# A nanobody against a cyanobacterial DUF4332 protein

The nanobody covers a mixed surface on its target, a DUF4332 domain-containing protein from Cyanobacteriota. An extended stretch near the target's N terminus offers bare backbone for pairing, and the neighbouring helices present phenylalanines bordered by polar side chains.

Target sequence: MTDDRPMTVEFLQPEEAAQVNAALLSSQEKFLVRVTIYGLRSLRQISEETGLKIEAITPDLVASWIQRDPSIHQQVEVDANFATFFSNLVVSSIQPLRQISEENNTAISELTVEQVIAWYERQAKRRVEQK

Starting nanobody: EVQLVESGGGVVQPGGSLRLSCAASGFIDVKYLMYWYRQAAGIERELIASINDDGSTKYVDSVKGRFTISRDNSENTMYLQMNSLRAEDTGLYYCASYILLPGDNGLLTLYWGQGTLVTVSS

This is the structural model for those sequences.
Amino acid sequence: MTDDRPMTVEFLQPEEAAQVNAALLSSQEKFLVRVTIYGLRSLRQISEETGLKIEAITPDLVASWIQRDPSIHQQVEVDANFATFFSNLVVSSIQPLRQISEENNTAISELTVEQVIAWYERQAKRRVEQK
Amino acid sequence: EVQLVESGGGVVQPGGSLRLSCAASGFIDVKYLMYWYRQAAGIERELIASINDDGSTKYVDSVKGRFTISRDNSENTMYLQMNSLRAEDTGLYYCASYILLPGDNGLLTLYWGQGTLVTVSS
Repeated sequence: MTDDRPMTVEFLQPEEAAQVNAALLSSQEKFLVRVTIYGLRSLRQISEETGLKIEAITPDLVASWIQRDPSIHQQVEVDANFATFFSNLVVSSIQPLRQISEENNTAISELTVEQVIAWYERQAKRRVEQK
Repeated sequence: EVQLVESGGGVVQPGGSLRLSCAASGFIDVKYLMYWYRQAAGIERELIASINDDGSTKYVDSVKGRFTISRDNSENTMYLQMNSLRAEDTGLYYCASYILLPGDNGLLTLYWGQGTLVTVSS
């Protein structure tokens, strides 16, 4: 009657996923980390293809990229609304990536998974301390 | 456990209207993406409408102007208003949603309801 296969979506490489899984973050925070790490790979590749700076990449460009990305297509039926939803999330990760870049004095294209995770853990700690 | 439960199906005359509901229960946050699918006998399930977390909607051409998807986040409920129903709209209607589960390490999961039957006959 219904699809009997639950469709969980893992778009990170196994070593990246293991690092995210070990982080001291909520499920929602881990989802945002996964999106940000996906952004490192996807935005870098889009920048190489288009010549645009990462900060100039639009949701429409990311949506087009996602529809062509095998790592997503093999797990998700990508309709237009999913492409819009996920592309907006990827583009929203540019702001955290800029902050991580500034705090580490490292270009966005050279950031590591460890630097991303550490930043999100610091943000989570700040929210708890401000309450 | 996560459950999506459709209701509001029934028998209706051509040209009539029905309003379907999809209620979410459990520990889910249903803010991400929600969908309506339908399945006629002997045919693959087809996507007919979707609603994003920002309220934007998409429809297939065969239902545009006749069907309206909406959501009430305060009650974790999605609706499908179906107007000007035709015999071709007969089928089992499913809701589906991408859900973020606690303890899932940040992985989205697509869940399905059990379906509600809509029959359009004269």

The structures and binding effects described here, however plausible, are computed rather than measured. Numbering runs sequentially along each chain, without an antibody scheme.

At the start, the binder's CDR3 pairs with the backbone of target M7 and V9 and lies along the target helix running through S27 to R34. CDR1 rests against target F31, F82 and F85, and CDR2 meets target N81. Each round alters the working design, the best nanobody so far, and is compared with it.

## CDR3 along the target's S27 helix

Round 1 changes L to S at position 100 and L to V at position 110. The predicted outcome is a loss of binding. Binder L100 lies against target S27, Q28 and F31, whereas serine reaches only F31. Position 110 pairs with target M7 through its backbone, and valine keeps that bond. Reduced nonpolar cover at 100 is a likely cause, though the two changes cannot be separated. Neither is kept.

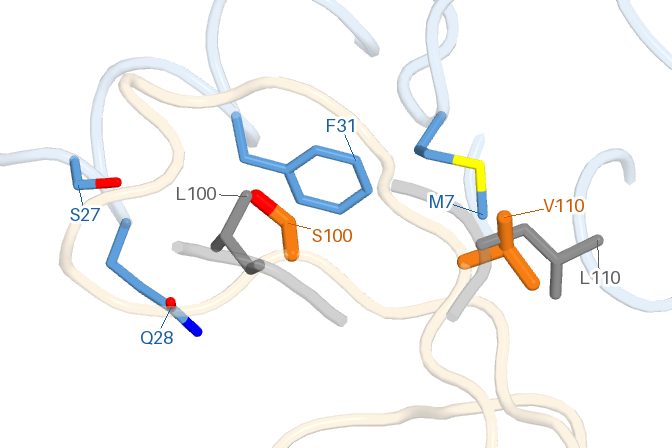
L to S at position 100 and L to V at position 110, with old side chains in gray, new ones in orange, and target M7, S27, Q28 and F31 in blue. The close-ups each come from a single predicted structure, whose polar contacts are dashed; some don't hold up in repeat predictions, and the text doesn't count them.

Round 2 changes K to L at position 58 and N to Y at position 105. The modelled hold on the target is far looser. Binder N105 sits against target N21 and hydrogen bonds to K30, while tyrosine retains only the backbone bond to target R34. Leucine at 58 also gives up most of the lysine's contact with target N81. Either loss could contribute, and the starting design stays.

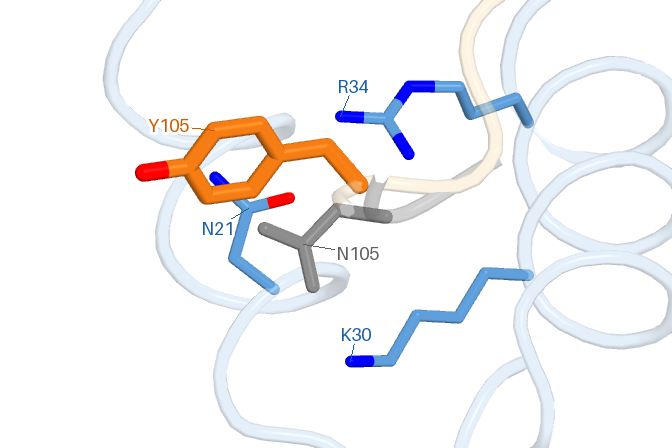
N to Y at position 105, with target N21, K30 and R34.

Round 3 changes M to Q at position 34 and L to V at position 100. Modelling suggests that the binder gains affinity. Valine stays against target S27 and F31 but releases Q28, which binder V30 now touches. Position 34 has no consistent target contact before or after, so any effect there is probably indirect. The credit belongs to the pair, and both enter the working design.

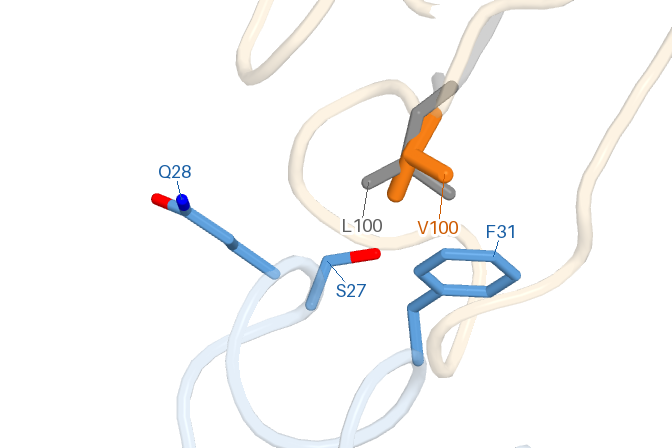
L to V at position 100, with target S27, Q28 and F31.

Round 4 changes P to E at position 102, and this variant is predicted to gain affinity. Both residues only graze target S27. Elsewhere, binder D104 gains a backbone hydrogen bond to target S27, binder T109 meets target M7, and binder Y35 meets target N81 as binder S50 loses its bond there. Removing proline's ring may let the loop settle more comfortably. E102 is carried forward.

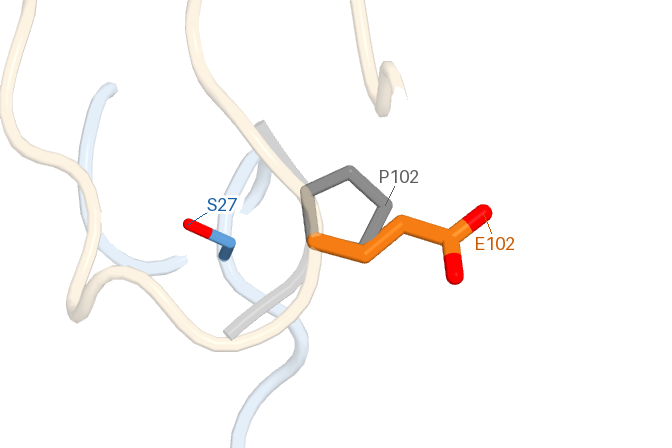
P to E at position 102, beside target S27.

Round 5 changes G to L at position 106. Given this change, binding is expected to be greatly diminished. The glycine's backbone hydrogen bonds to target S27, but the leucine variant cannot be placed reliably on the target, so its contacts are unknown. Glycine allows a close approach and unusual backbone angles, and the loop may need either. It stays.

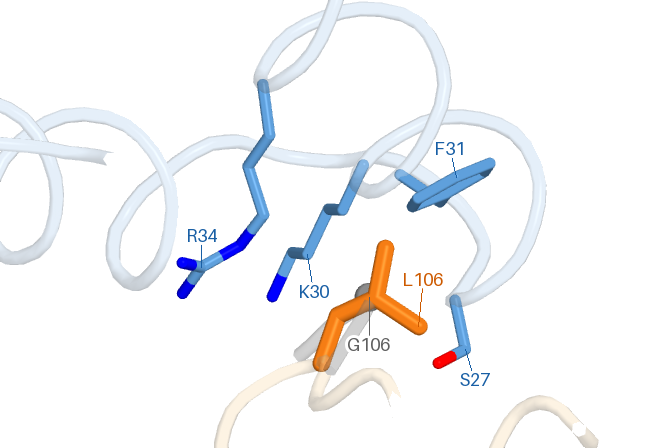
G to L at position 106, laid onto the earlier design's pose, with target S27, K30, F31 and R34.

Round 6 changes G to P at position 106 and L to I at position 110. Next to the working design, this variant is predicted to bind far worse. Proline, which has no backbone NH, presses against target S27 and K30 without the glycine's hydrogen bond. Binder D104 loses its bond to target S27, though binder G103 gains one, and binder N105 lets go of target N21 and K30. Isoleucine keeps the pairing with target M7 and adds contact there. Together with the previous round, this points to position 106. Both changes are dropped.

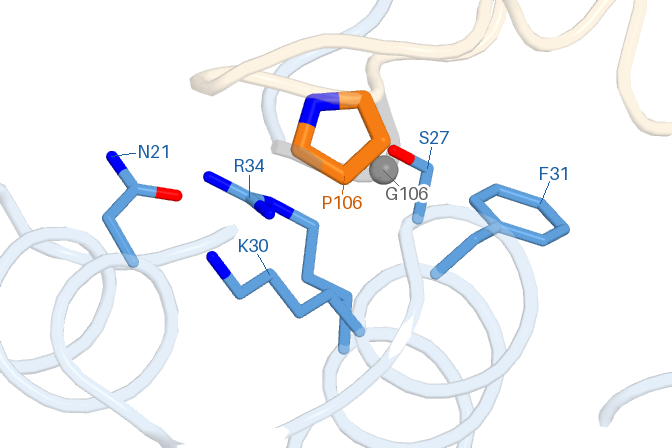
G to P at position 106, with target N21, S27, K30, F31 and R34.

Round 7 changes N to D at position 105 and L to G at position 107. The computed outcome is no real change in binding. Aspartate trades the hydrogen bond to target K30 for a salt bridge with target R34, while glycine surrenders most of the leucine's contact with target T8 and R34. A gain may offset a loss, or both may matter little. Neither change is kept.

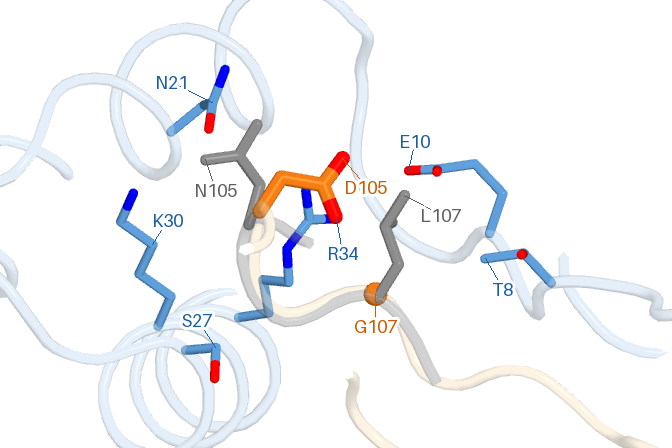
N to D at position 105 and L to G at position 107, with target T8, N21, K30 and R34.

Round 8 changes N to H at position 105. The predicted hold is neither tighter nor looser. Histidine preserves the contacts with target N21, K30 and R34, and adds hydrogen bonds involving target N21 and S27. Like an amide, its ring can both donate and accept hydrogen bonds, which may be why it substitutes so evenly. N105 remains.

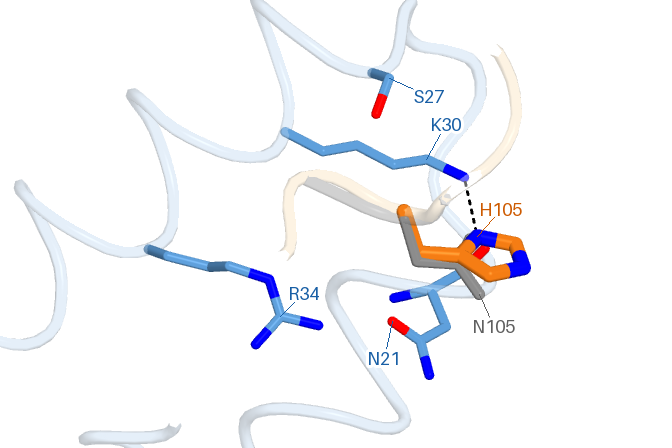
N to H at position 105, with target N21, S27, K30 and R34.

## The phenylalanine patch and the edges of CDR3

Round 9 changes D to H at position 29 and Y to W at position 98. Modelling suggests that the binder retains its affinity. Binder D29 touches target Q28 and hydrogen bonds to its backbone, whereas histidine makes no lasting contact. The larger ring at 98 keeps target V9 and F82 and also reaches V76. These effects may cancel, and the working design is unchanged.

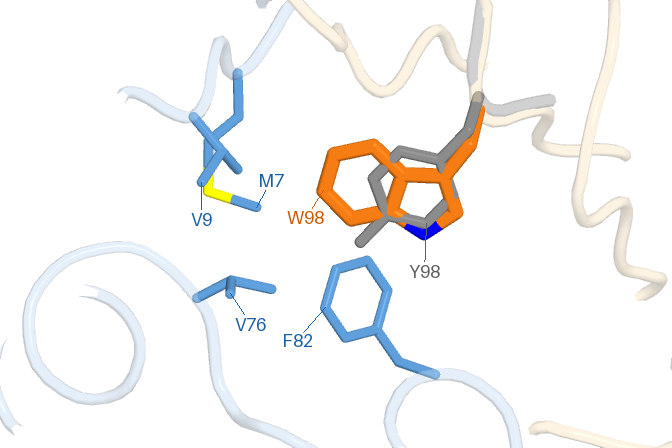
Y to W at position 98, with target M7, V9, V76 and F82.

Round 10 changes E to R at position 102, and the variant is predicted to keep the working design's affinity. Arginine, like glutamate, only brushes target S27. Since reversing the charge makes so little difference, the gain in round 4 probably comes from losing proline. E102 stays.

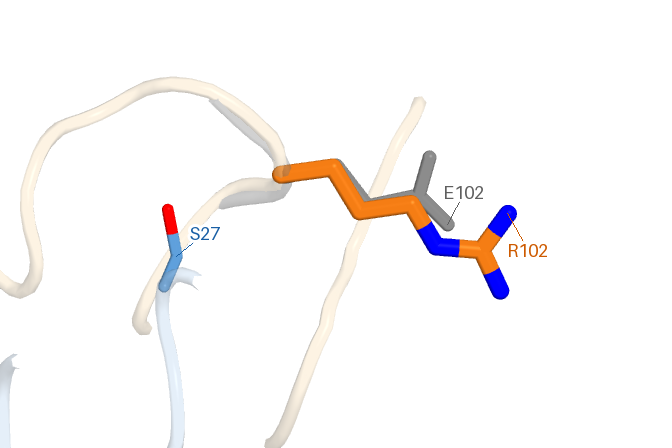
E to R at position 102, beside target S27.

Round 11 changes L to F at position 33, in CDR1. With this change, binding is expected to be diminished. Leucine fits against target N81, F82 and F85, but phenylalanine keeps only F85. Binder Y98 picks up target D79 and F85, apparently without making up the difference. A branched aliphatic side chain seems to fit between these target rings better than another flat ring, and L33 is retained.

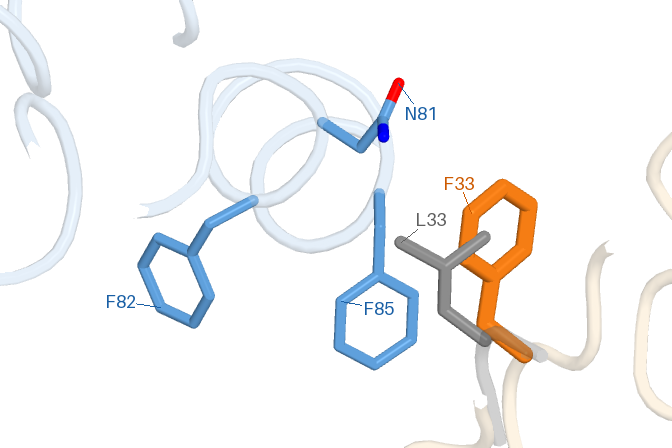
L to F at position 33, with target N81, F82 and F85.

Round 12 changes E to Y at position 102 and L to F at position 110. Next to the working design, the variant is predicted to bind about equally well. Tyrosine hardly reaches target S27, and phenylalanine makes the same backbone bond to target M7 as leucine. Neither position appears to rely much on side-chain contact, and neither change is adopted.

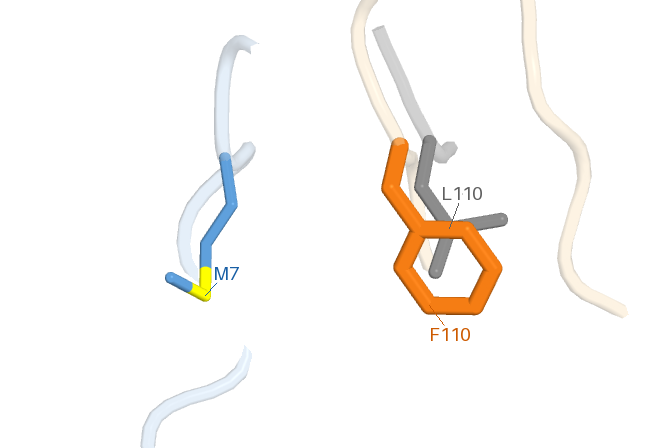
L to F at position 110, beside target M7.

## Around target N81 and K30

Round 13 changes S to I at position 50, in CDR2. The predicted outcome is a gain in binding. Serine scarcely touches target N81 in the working design, while the bulkier isoleucine rests against it. Binder Y35 now meets target D79, and binder Y98 hydrogen bonds to target Q75 and D79, although binder L33 loses target N81 and binder K58 loses target T84. Filling this space may seat the tyrosines better. I50 joins the working design.

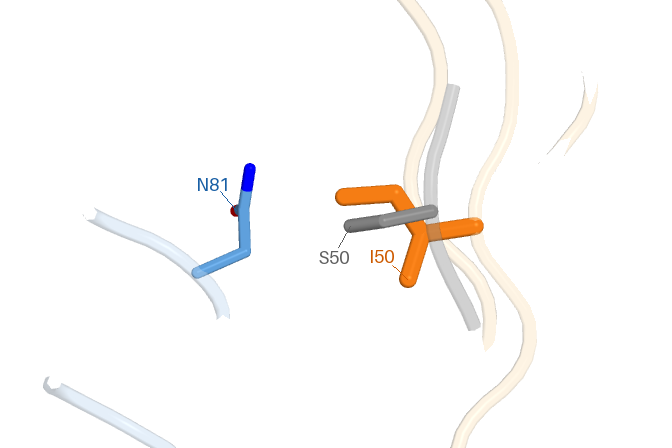
S to I at position 50, beside target N81.

Round 14 changes D to Q at position 104 and N to Q at position 105. The modelled hold is looser. Both glutamines keep their predecessors' contacts, spanning target N21, S27, K30 and R34. Binder Y35 loses target N81, but that also happens harmlessly in rounds 8 and 9, so the contacts do not explain this result. The pair is set aside.

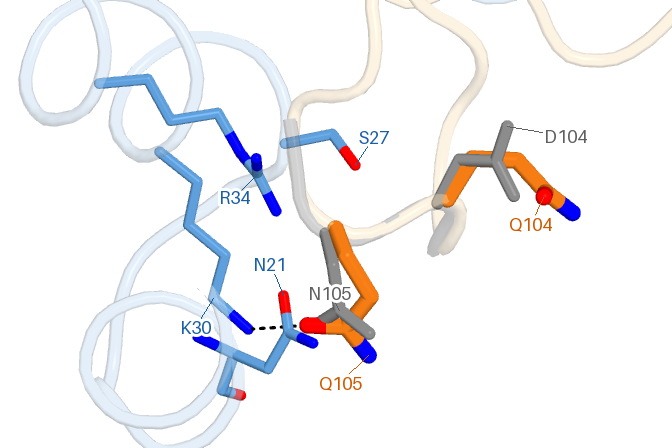
D to Q at position 104 and N to Q at position 105, with target N21, S27, K30 and R34.

## CDR1 and CDR3 around target D79 and F82

Round 15 changes L to G at position 33. Modelling suggests that the binder loses a great deal of affinity. Leucine covers target F82 and F85, whereas glycine only skims F85, and binder Y35 also loses its hold on target D79. With round 11, this suggests that position 33 needs nonpolar bulk of a particular shape. Leucine stays.

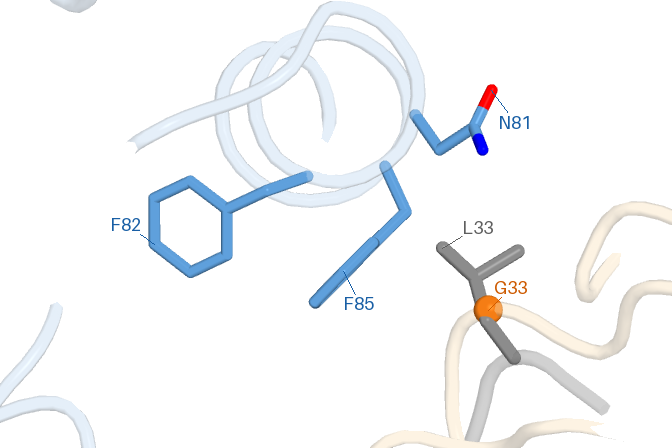
L to G at position 33, with target N81, F82 and F85.

Round 16 changes Y to F at position 35, and the variant is predicted to lose affinity. Tyrosine hydrogen bonds to target D79 and lies against D79 and N81. Without the hydroxyl, the ring has only a glancing contact with target N81. Binder Y98 also loses its bonds to target Q75 and D79, and binder L33 leaves target F82. The hydroxyl appears to organize this corner of the interface, and Y35 is kept.

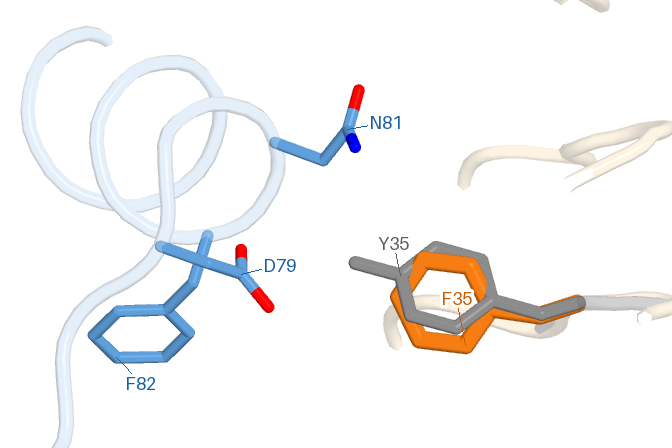
Y to F at position 35, with target D79, N81 and F82.

Round 17 changes I to S at position 50 and Y to F at position 98. Given these changes, weaker binding is expected. Serine largely withdraws from target N81. Phenylalanine touches target V76 and F82 but cannot make the tyrosine's hydrogen bonds to target Q75 and D79, and binder Y35 loses D79 too. Undoing round 13 could account for the loss alone, so the worth of the hydroxyl at 98 remains uncertain. Neither change is kept.

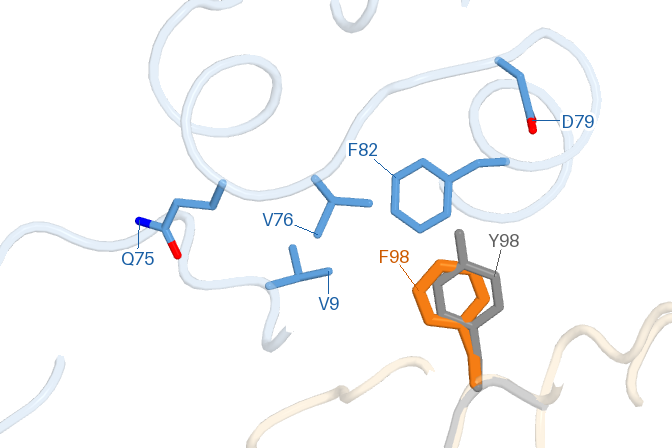
Y to F at position 98, with target V9, Q75, V76, D79 and F82.

## The whole interface

The best design is the one from round 13, which is predicted to bind far better than the start. It carries M to Q at position 34, S to I at position 50, L to V at position 100 and P to E at position 102.

Final nanobody: EVQLVESGGGVVQPGGSLRLSCAASGFIDVKYLQYWYRQAAGIERELIAIINDDGSTKYVDSVKGRFTISRDNSENTMYLQMNSLRAEDTGLYYCASYIVLEGDNGLLTLYWGQGTLVTVSS

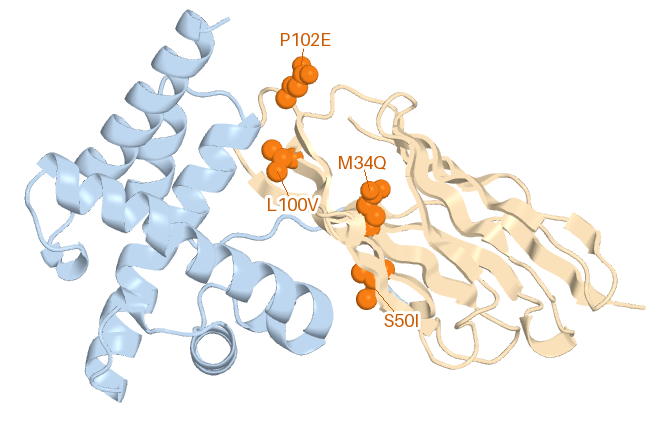
The final complex, with the target in pale blue, the binder in pale orange, and side chains that differ from the start as orange spheres.

The predictions favor a CDR3 that lies close along the target's S27 helix and pairs its backbone, at binder positions 108 and 110, with target V9 and M7. That loop does best with glycine at 106 and a compact polar residue at 105, such as asparagine or histidine. Valine at 100 suits target F31, although its benefit is seen only alongside glutamine at 34. Position 102 accepts varied side chains once proline is gone, and 110 seems to accommodate phenylalanine as well as leucine.

Across the rest of the site, the predictions favor leucine at binder position 33 against target F82 and F85, isoleucine at 50 against target N81, tyrosine at 35 bonding to target D79, and an aromatic residue at 98 over target F82. They argue most strongly against leucine or proline at 106 and against stripping the side chain from 33. They also disfavor phenylalanine at 33 or 35 and, less certainly because each comes with another change, serine at 100 and tyrosine or glutamine at 105.